Interviewer: We are looking at an antibody Fv, VH plus VL, against a mite cystatin domain-containing protein from Pyroglyphidae. Numbering runs sequentially along each chain.
Target sequence: MSKPKQQDDHSKVGPICGGIAPESAEIDPNVREMVKKFQPKVEQKFGRKFQRFEPIKIRTQLVAGTNYFVKCHIGGDDYVHLRIYEPLPCMSKQPELIAIHPEMKKLNDPLDYFE
Starting Fv, VH then VL: VH: EVQLQQSGADLVKPGASVKLSCTASGFTITNFFIHWVKQRPEQGLEWIGRIFPAVNYIKYDPKFQGKATITTDTSSNTAYLQLSSLTSEDTAVYYCASLGKNTAYGLGYWGQGTSVTVSS VL: DIQMTQSPASLSASVGETVTITCRASGNIYKRLAWYQQKQGKSPQLLVYSASSLADGVPSRFSGSGSGTQYSLKINSLQPEDFGSYYCQHLDGDLATFGGGTKLEIK

Co-folded model of the target and the binder:
């Protein structure tokens, strides 16, 4: 059963929300730690253990919090793209892994919006 | 077209309060940060604060805590800035601004500004 | 809280010259920085967002660069319409801070 769209309204990206920043290799240490906590869920999605799980590029978008689109290196020439939503502090909610791109990615694949 | 239309100039006495309005057209303010900015005559820009209307999340620069109150009325697509206990230091132009579509970490839309003059 | 130190405070240059305005943040701001132009009596206009992305309609002679704590706005081949004030701004999902501004006068 899919999630109701209204549960994700604050994280939803669209032409009305603010734009998504260009890719950056400069990742806030707190954001890096937040992303790494999702490694077990991403491994479960792909059905394998990763040699590493290292965020190397991000794009960010200001919503009711922050959407992060993250490229993680998982070993060899394999990368994964993640979408993570970090709510505003006043919302008293934990960051949420919104989506894992279903395709295994390469280093030079663009880090674009996906649902 | 996107516009932020601000209320007209005010001449007010010290000790009074004033409430400035900023009405958006071409977009709905609910899911956008709306910022307020002060500029004293011949001075730079000072950030006052901002609101995210959908969840009423408000932050102020500490210098404006107690001076400024930011509110919105989403049914009229309008943000408000109320300034209390006015002094000559409050004489300034006040701008509202928001993130633009497709701009990240940058205020793409600006109102025309509202001049507030505090004089006895 | 992040503080922004903008320099120079004022600058005079001739048409056709190239100028650079700088901002230093008191801590890493991860390219969460904008540049604005303000002409006298007018609202600020966004020039650059996310440190290096040009806003729509801004001439390509403007460019932003930088990372970490050091950022710059470069204006190539100055035109008469480029005079005015320039401001950097750090903003994230919580707070925002303007630099002190740079007044650019064209000779």
């Amino acid at each position: 059963m899919s999630k109701p769209k209204q549960q994700d309204d604050h994280s939803k990206v669209g032409p009305i929300c603010g734009g998504i920043a260009p890719e950056s290799a400069e990742i806030d240490p707190n954001v890096r730690e937040m992303v790494k906590k999702f490694q077990p869920k991403v491994e479960q999605k792909f059905g394998r253990k990763f040699q590493r799980f290292e965020p190397i590029k991000i794009r960010t978008q200001l919503v009711a919090g922050t959407n992060y689109f993250v490229k993680c290196h998982i070993g060899g020439d394999d990368y994964v793209h993640l979408r993570i939503y970090e709510p505003l502090p006043c919302m008293s909610k934990q960051p949420e892994l919104i989506a894992i791109h279903p395709e295994m990615k390469k280093l030079n694949d663009p880090l674009d919006y996906f649902e | 077209e996107v516009q932020l239309q601000q209320s007209g100039a005010d001449l007010v006495k010290p000790g009074a309060s004033v409430k400035l309005s900023c009405t958006a057209s071409g977009f709905t303010i609910t899911n956008f940060f709306i910022h307020w900015v002060k500029q004293r005559p011949e001075q730079g820009l000072e950030w006052i604060g901002r609101i995210f209307p959908a969840v009423n999340y408000i932050k102020y620069d500490p210098k404006f805590q107690g001076k400024a109150t930011i509110t919105t009325d989403t049914s009229s697509n309008t943000a408000y800035l109320q300034l209390s206990s006015l002094t000559s230091e409050d004489t300034a132009v006040y701008y509202c601004a928001s993130l633009g579509k497709n701009t990240a970490y940058g205020l793409g839309y600006w109102g025309q500004g509202t001049s507030v003059t505090v004089s006895s | 809280d992040i503080q922004m130190t903008q320099s120079p405070a004022s600058l005079s240059a001739s048409v056709g010259e190239t100028v650079t305005i700088t901002c230093r943040a008191s801590g890493n701001i991860y390219k969460r920085l904008a540049w604005y132009q303000q002409k006298q009596g007018k609202s600020p206009q966004l020039l650059v967002y996310s440190a290096s992305s040009l806003a729509d309609g801004v001439p390509s002679r403007f460019s932003g660069s930088g990372s970490g704590t050091q950022y710059s706005l470069k204006i190539n081949s100055l035109q008469p319409e480029d005079f005015g004030s320039y401001y950097c701004q750090h903003l994230d999902g919580d707070l925002a801070t303007f630099g002190g501004g740079t007044k650019l006068e064209i000779k």
How does this design sit?

Designer: VH covers most of the site. VH F32 rests on target I16 and C17, F52 on V63 and A64, Y57 on L88, P89 and C90, and L99 on L62. VH A104 sits against A21, while Y105 contacts A21, T60 and L62 and hydrogen-bonds to T60. The backbones of VH T103 and target G19 also pair. On the VL side, Y30 covers E26, I27 and D28, S50 meets P22, and the backbone of G68 hydrogen-bonds to E26. All of this is modelled, and each verdict on binding comes from a predicted score for the interface, not from an experiment.

Interviewer: The first mutant is VH F32→T/F33→L/A104→N. What do the old residues do?

Designer: F32 covers I16 and C17, F33 lightly brushes L62, V63 and L88, and A104 packs against A21. Computed binding goes down sharply, so the starting design remains the incumbent. The model finds no trustworthy placement for this mutant, so there are no new contacts to read. Losing two aromatic rings from a greasy area may contribute, but the three mutations can't be separated.

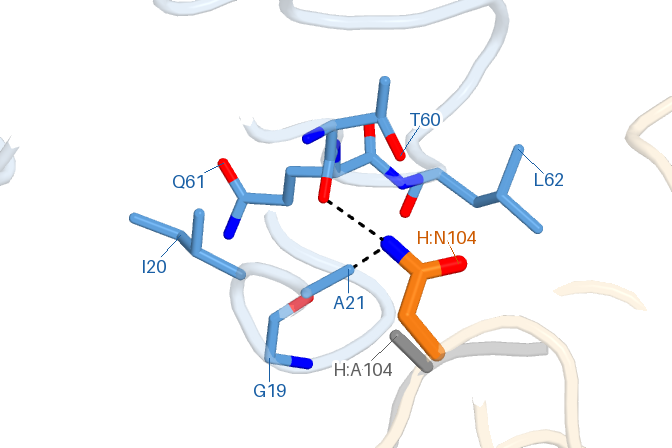
VH A104→N near target G19, I20, A21, T60, Q61 and L62, with the old side chain in gray, the new one in orange and the target in blue. Each close-up shows one of several predicted models, with close polar atoms joined by dashes; some don't hold up in repeat predictions, and the text doesn't count them.

Interviewer: What about VH A54→N/A104→T?

Designer: A54 makes only slight contact with target H10, and A104 again sits on A21. This mutant is computed to be unfavorable, and the incumbent stays. Here too the placement is unreliable. Both new side chains are bulkier and more polar than alanine, which may suit these spots poorly, though the pair doesn't say which one matters.

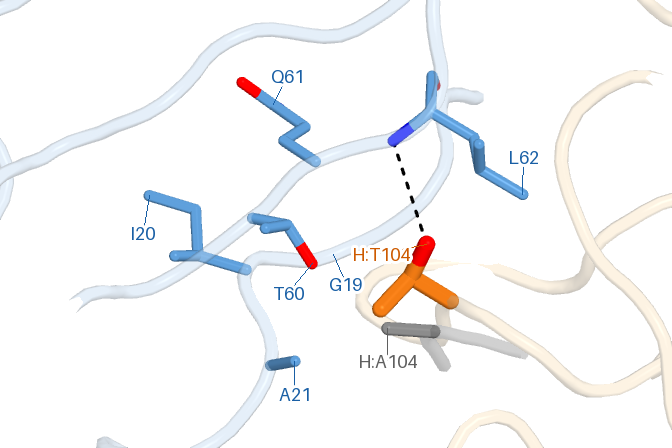
VH A104→T near target G19, I20, A21, T60, Q61 and L62.

Interviewer: Now one mutation on each chain: VH Y105→E/VL S50→F.

Designer: VH Y105 holds A21, T60 and L62, with its hydrogen bond to T60; VL S50 touches P22. Computed binding stays about level, and the incumbent is kept. VH E105 retains only L62, while VL F50 spreads over A21, P22 and S24. VL Y30 also reaches P29, and VL K31 reaches E26. The new VL contacts may offset the VH losses, but that is an inference from a pair.

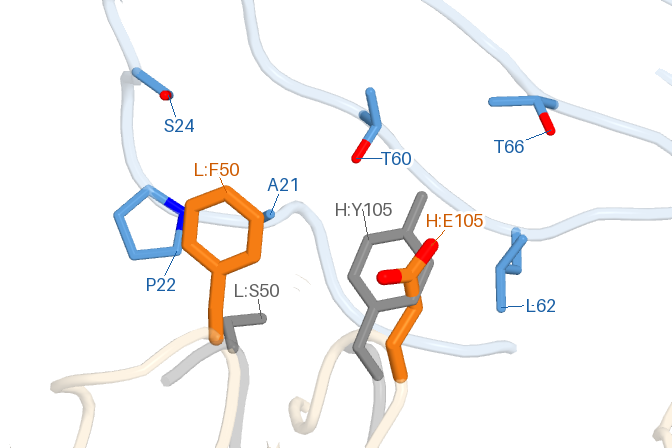
VH Y105→E and VL S50→F near target A21, P22, S24, T60, L62 and T66.

Interviewer: VL Y30→F is a single mutation. What is at stake?

Designer: Just the tyrosine's hydroxyl, since Y30 lies over E26, I27 and D28. Predicted binding is essentially unchanged, and the incumbent stays. F30 covers the same three residues, so the ring probably does the work there and the hydroxyl adds little.

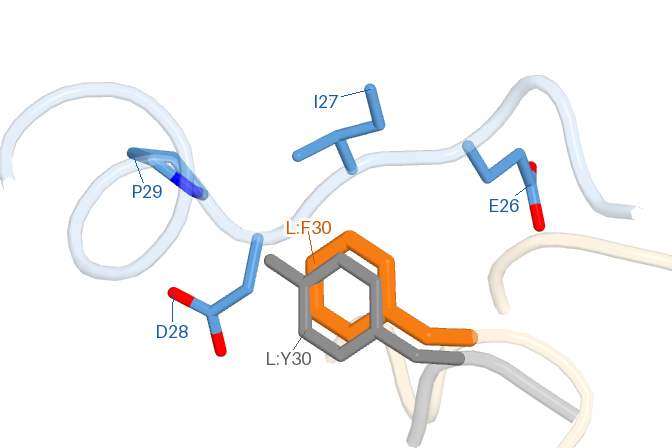
VL Y30→F near target E26, I27, D28 and P29.

Interviewer: And VH G100→S/VL N28→Q/VL D92→N?

Designer: All three old residues sit at the margins: VH G100 near C17 and G18, VL N28 near E26, VL D92 near L62. The mutant is predicted to be neutral, and the incumbent holds. The replacements touch almost the same residues, just as lightly. Elsewhere, the VH K101 backbone pairs with that of G19, and VL R32 forms a salt bridge with D28. The contacts don't show why those gains bring no predicted benefit.

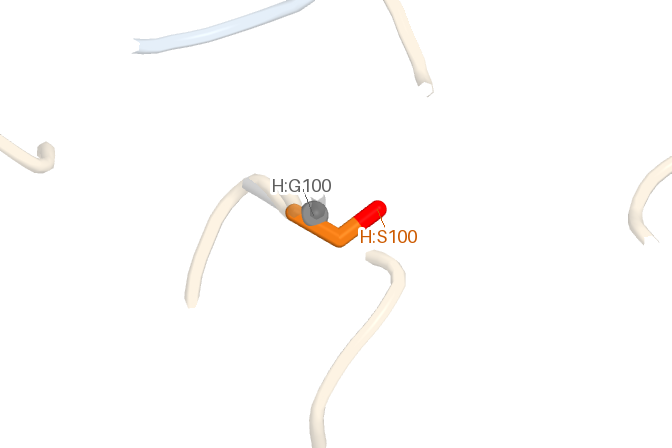
VH G100→S, with no target residue close enough to be drawn.

Interviewer: Next is VH F33→V/Y105→W.

Designer: F33 only grazes L62, V63 and L88, whereas Y105 is a central contact on A21, T60 and L62. This mutant is predicted to boost binding and becomes the incumbent, so V33 and W105 carry forward. V33 now packs on C17. W105 keeps T60, its hydrogen bond and L62, but gives up A21. VH F52 gains L62 and A104 gains G19, while F32 lets go of C17. A broad aromatic ring suits L62, which may help, though the credit belongs to the pair.

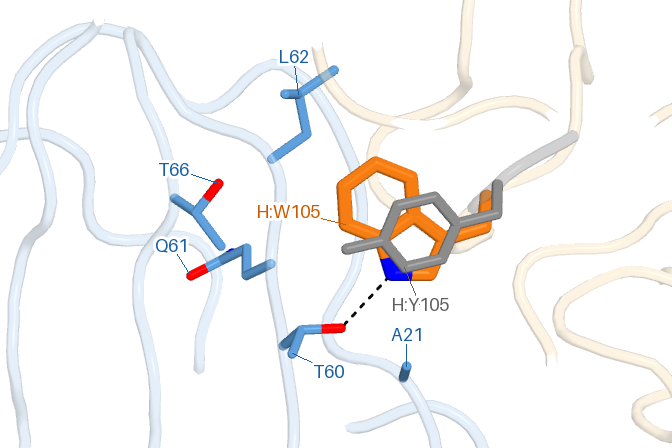
VH Y105→W near target A21, T60, Q61, L62 and T66.

Interviewer: VH F52→L/W105→Y puts tyrosine back at 105. What does F52 touch by now?

Designer: It packs on C17, L62 and L88, and W105 holds T60 and L62. Computed binding goes down, so the incumbent keeps F52 and W105. L52 touches only A64. Y105 recovers A21 and keeps its hydrogen bond, but A104 loses G19. Leucine is smaller than phenylalanine and has no ring, which fits the lost contacts at 52; the share due to 105 is unknown.

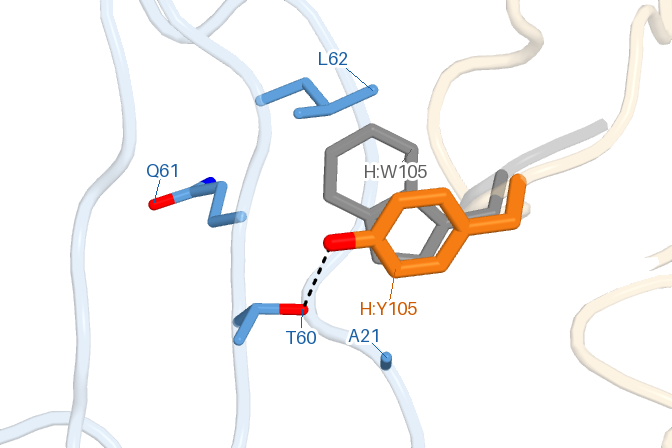
VH W105→Y near target A21, T60, Q61 and L62.

Interviewer: Then three histidines: VH A104→H/VH W105→H/VL Y30→H.

Designer: VH A104 sits among G19, I20 and A21, VH W105 on T60 and L62, and VL Y30 on E26, I27 and D28. The mutant is computed to be strongly unfavorable, and the incumbent is unchanged. No dependable placement emerges. Histidine is more polar than tryptophan and larger than alanine, so it may suit neither VH position, but the three can't be told apart.

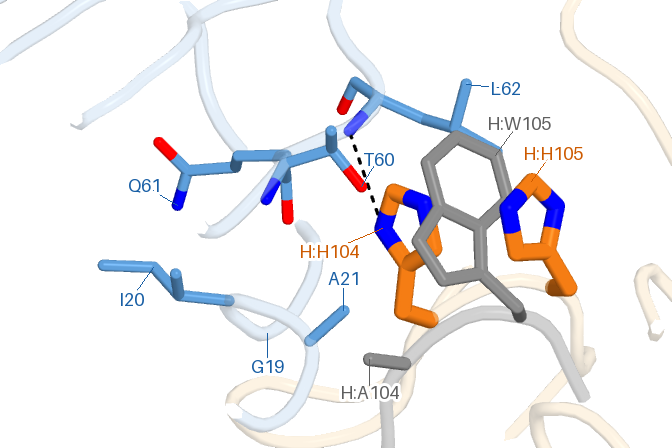
VH A104→H and W105→H near target G19, I20, A21, T60, Q61 and L62.

Interviewer: VH L99→M swaps one greasy side chain for another. Does it matter?

Designer: L99 packs on G18 and L62. The mutation is computed to be favorable, and since it is alone, the gain is its own. M99 joins the incumbent. It touches the same two residues, so the contact list doesn't explain the improvement; methionine's longer, more flexible chain may simply fit better.

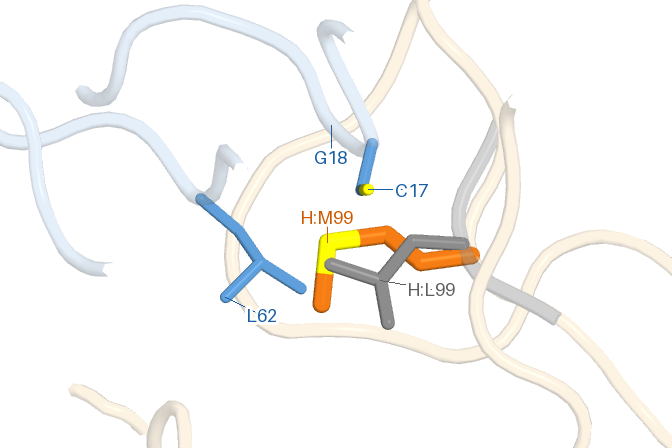
VH L99→M near target C17, G18 and L62.

Interviewer: How about VH V33→N/V55→N/A104→N?

Designer: V33 packs on C17, V55 barely reaches L88, and A104 sits on A21. This mutant is predicted to diminish binding, so the incumbent stands. The antibody is also modelled on a different patch: the N33 backbone pairs with that of G47 and N33 packs there, N55 hydrogen-bonds to Q44, and N104 hydrogen-bonds to R48 and D78 and packs on M104. Polar asparagines probably fit the original greasy site poorly.

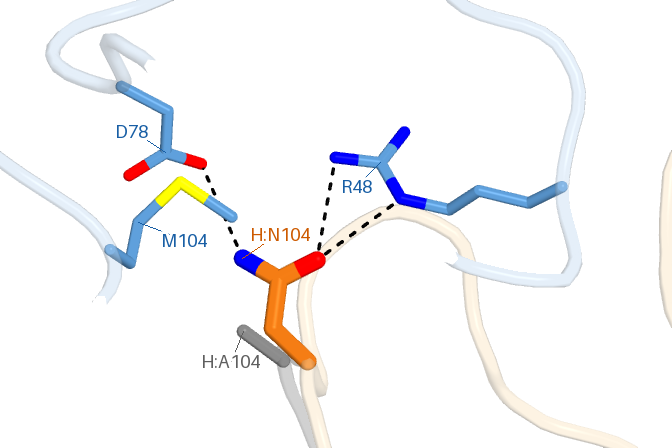
VH A104→N near target R48, D78 and M104, with the old binder laid onto the new pose.

Interviewer: And VH T28→S/VH F52→Y/VL D94→L?

Designer: VH T28 and VL D94 have no steady target contact; VH F52 packs on L62 and L88. Computed binding goes up, and all three mutations enter the incumbent. Y52 keeps both leucines and adds A64, VL L94 lands on P89, and VH V55 reaches M91. S28 still touches nothing. Exchanging a charged aspartate for leucine beside a proline is a plausible help, but the trio shares the credit.

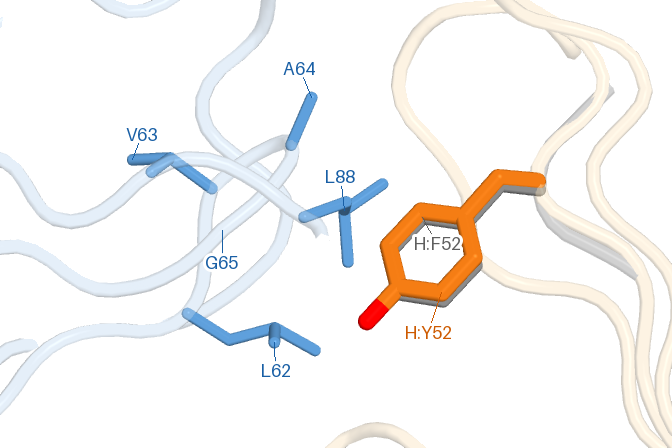
VH F52→Y near target L62, V63, A64, G65 and L88.

Interviewer: VH Y52→F/VH Y57→R/VL S53→G takes 52 back to phenylalanine. What else changes?

Designer: VH Y57 covers L88, P89 and C90, and VL S53 brushes P22. The mutant is predicted to diminish binding severely, and the incumbent stays. F52 actually touches more, adding C17 and V63, so its contacts don't explain the drop. R57 loses P89, G53 touches nothing, and V55 trades M91 for A64. A positive charge in the greasy patch around L88 is a likely culprit, not an isolated one.

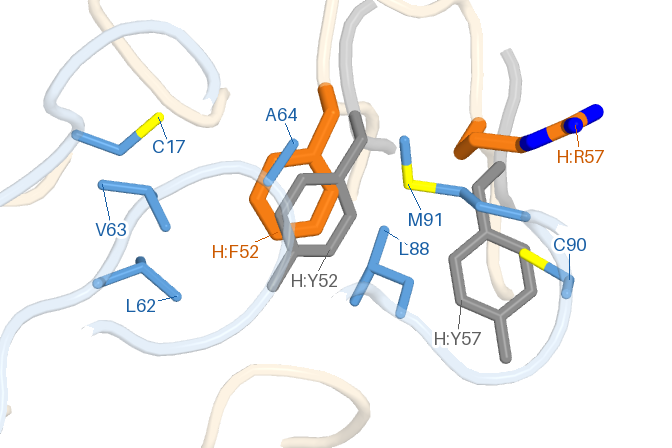
VH Y52→F and Y57→R near target C17, L62, V63, A64, L88, C90 and M91.

Interviewer: What happens with VH M99→D/W105→Y?

Designer: M99 packs on G18 and L62, and W105 on T60 and L62. Computed binding goes down steeply, so neither mutation is kept. D99 merely skims C17 and G18, losing L62. Y105 holds A21, L62 and the hydrogen bond to T60, and Y52 adds V63. A negative charge is a poor match for L62, which probably hurts, though the two arrive together.

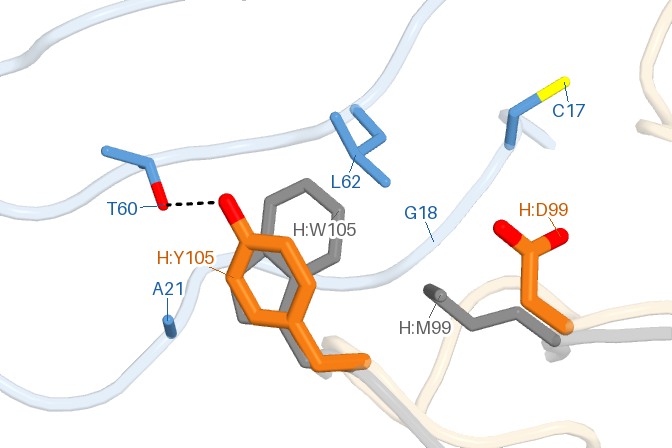
VH M99→D and W105→Y near target C17, G18, A21, T60 and L62.

Interviewer: VH A104→Q, on its own?

Designer: A104 nestles against G19 and A21. The mutation is computed to be highly unfavorable, and the incumbent keeps its alanine. Q104 packs on A21, Q61 and L62, and its side chain hydrogen-bonds to the L62 backbone. Yet V33 loses C17, V55 loses M91 and M99 loses G18. The longer side chain probably costs more in neighboring packing than its new bond returns.

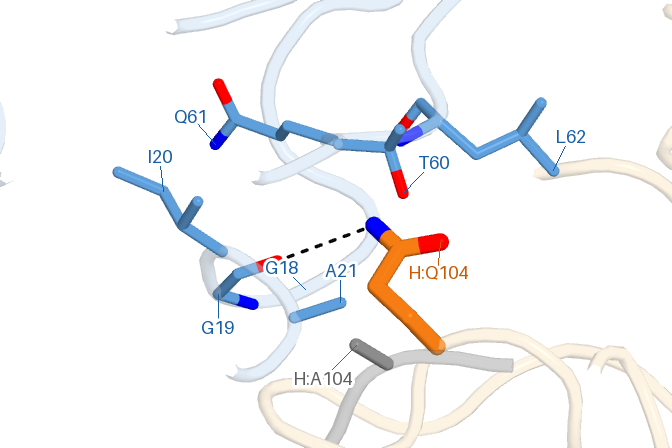
VH A104→Q near target G18, G19, I20, A21, T60, Q61 and L62.

Interviewer: So where does the incumbent end up?

Designer: It carries VH T28→S/F33→V/F52→Y/L99→M/Y105→W and VL D94→L, and its computed binding is far above the starting design's.
Final Fv, VH then VL: VH: EVQLQQSGADLVKPGASVKLSCTASGFSITNFVIHWVKQRPEQGLEWIGRIYPAVNYIKYDPKFQGKATITTDTSSNTAYLQLSSLTSEDTAVYYCASMGKNTAWGLGYWGQGTSVTVSS VL: DIQMTQSPASLSASVGETVTITCRASGNIYKRLAWYQQKQGKSPQLLVYSASSLADGVPSRFSGSGSGTQYSLKINSLQPEDFGSYYCQHLDGLLATFGGGTKLEIK

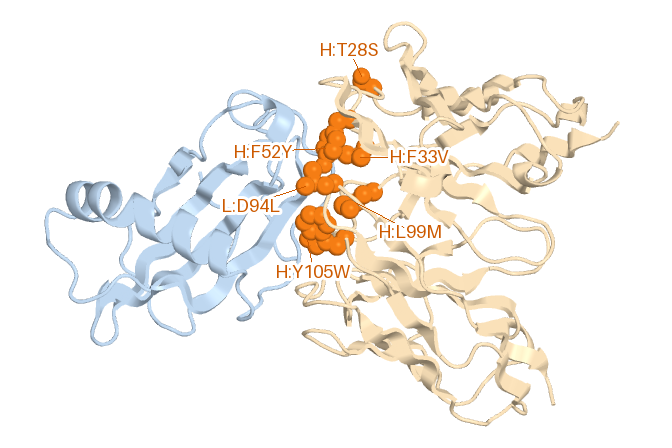
The whole final complex, with the target in pale blue, the binder in pale orange and the side chains that differ from the start as orange spheres.

Interviewer: What does this target want from a binder?

Designer: The predictions favor a greasy, well-packed VH surface around L62 and L88. At VH 99, methionine beats leucine, and the mutant with aspartate there falls sharply. At VH 52, an aromatic ring looks preferable to leucine; tyrosine is in the final design, but its edge over phenylalanine is never isolated. At VH 57, tyrosine covers L88, P89 and C90, and arginine is best avoided, with the caution that it is tried only in company.

VH 104 should stay small. Asparagine, threonine, histidine and glutamine all appear in weaker mutants, and glutamine fails alone. At VH 105, tryptophan arrives with a gain and holds T60 and L62, but glutamate is neutral alongside VL S50→F, so an aromatic there is favored, not proven essential. VH V33 suits C17, while asparagine there comes with a shifted pose.

On VL, a flat aromatic at 30 covers E26 to D28 with or without its hydroxyl, and leucine at 94 gives P89 a greasy partner. Above all, the predictions advise against putting charge or extra polar bulk into the tight VH center.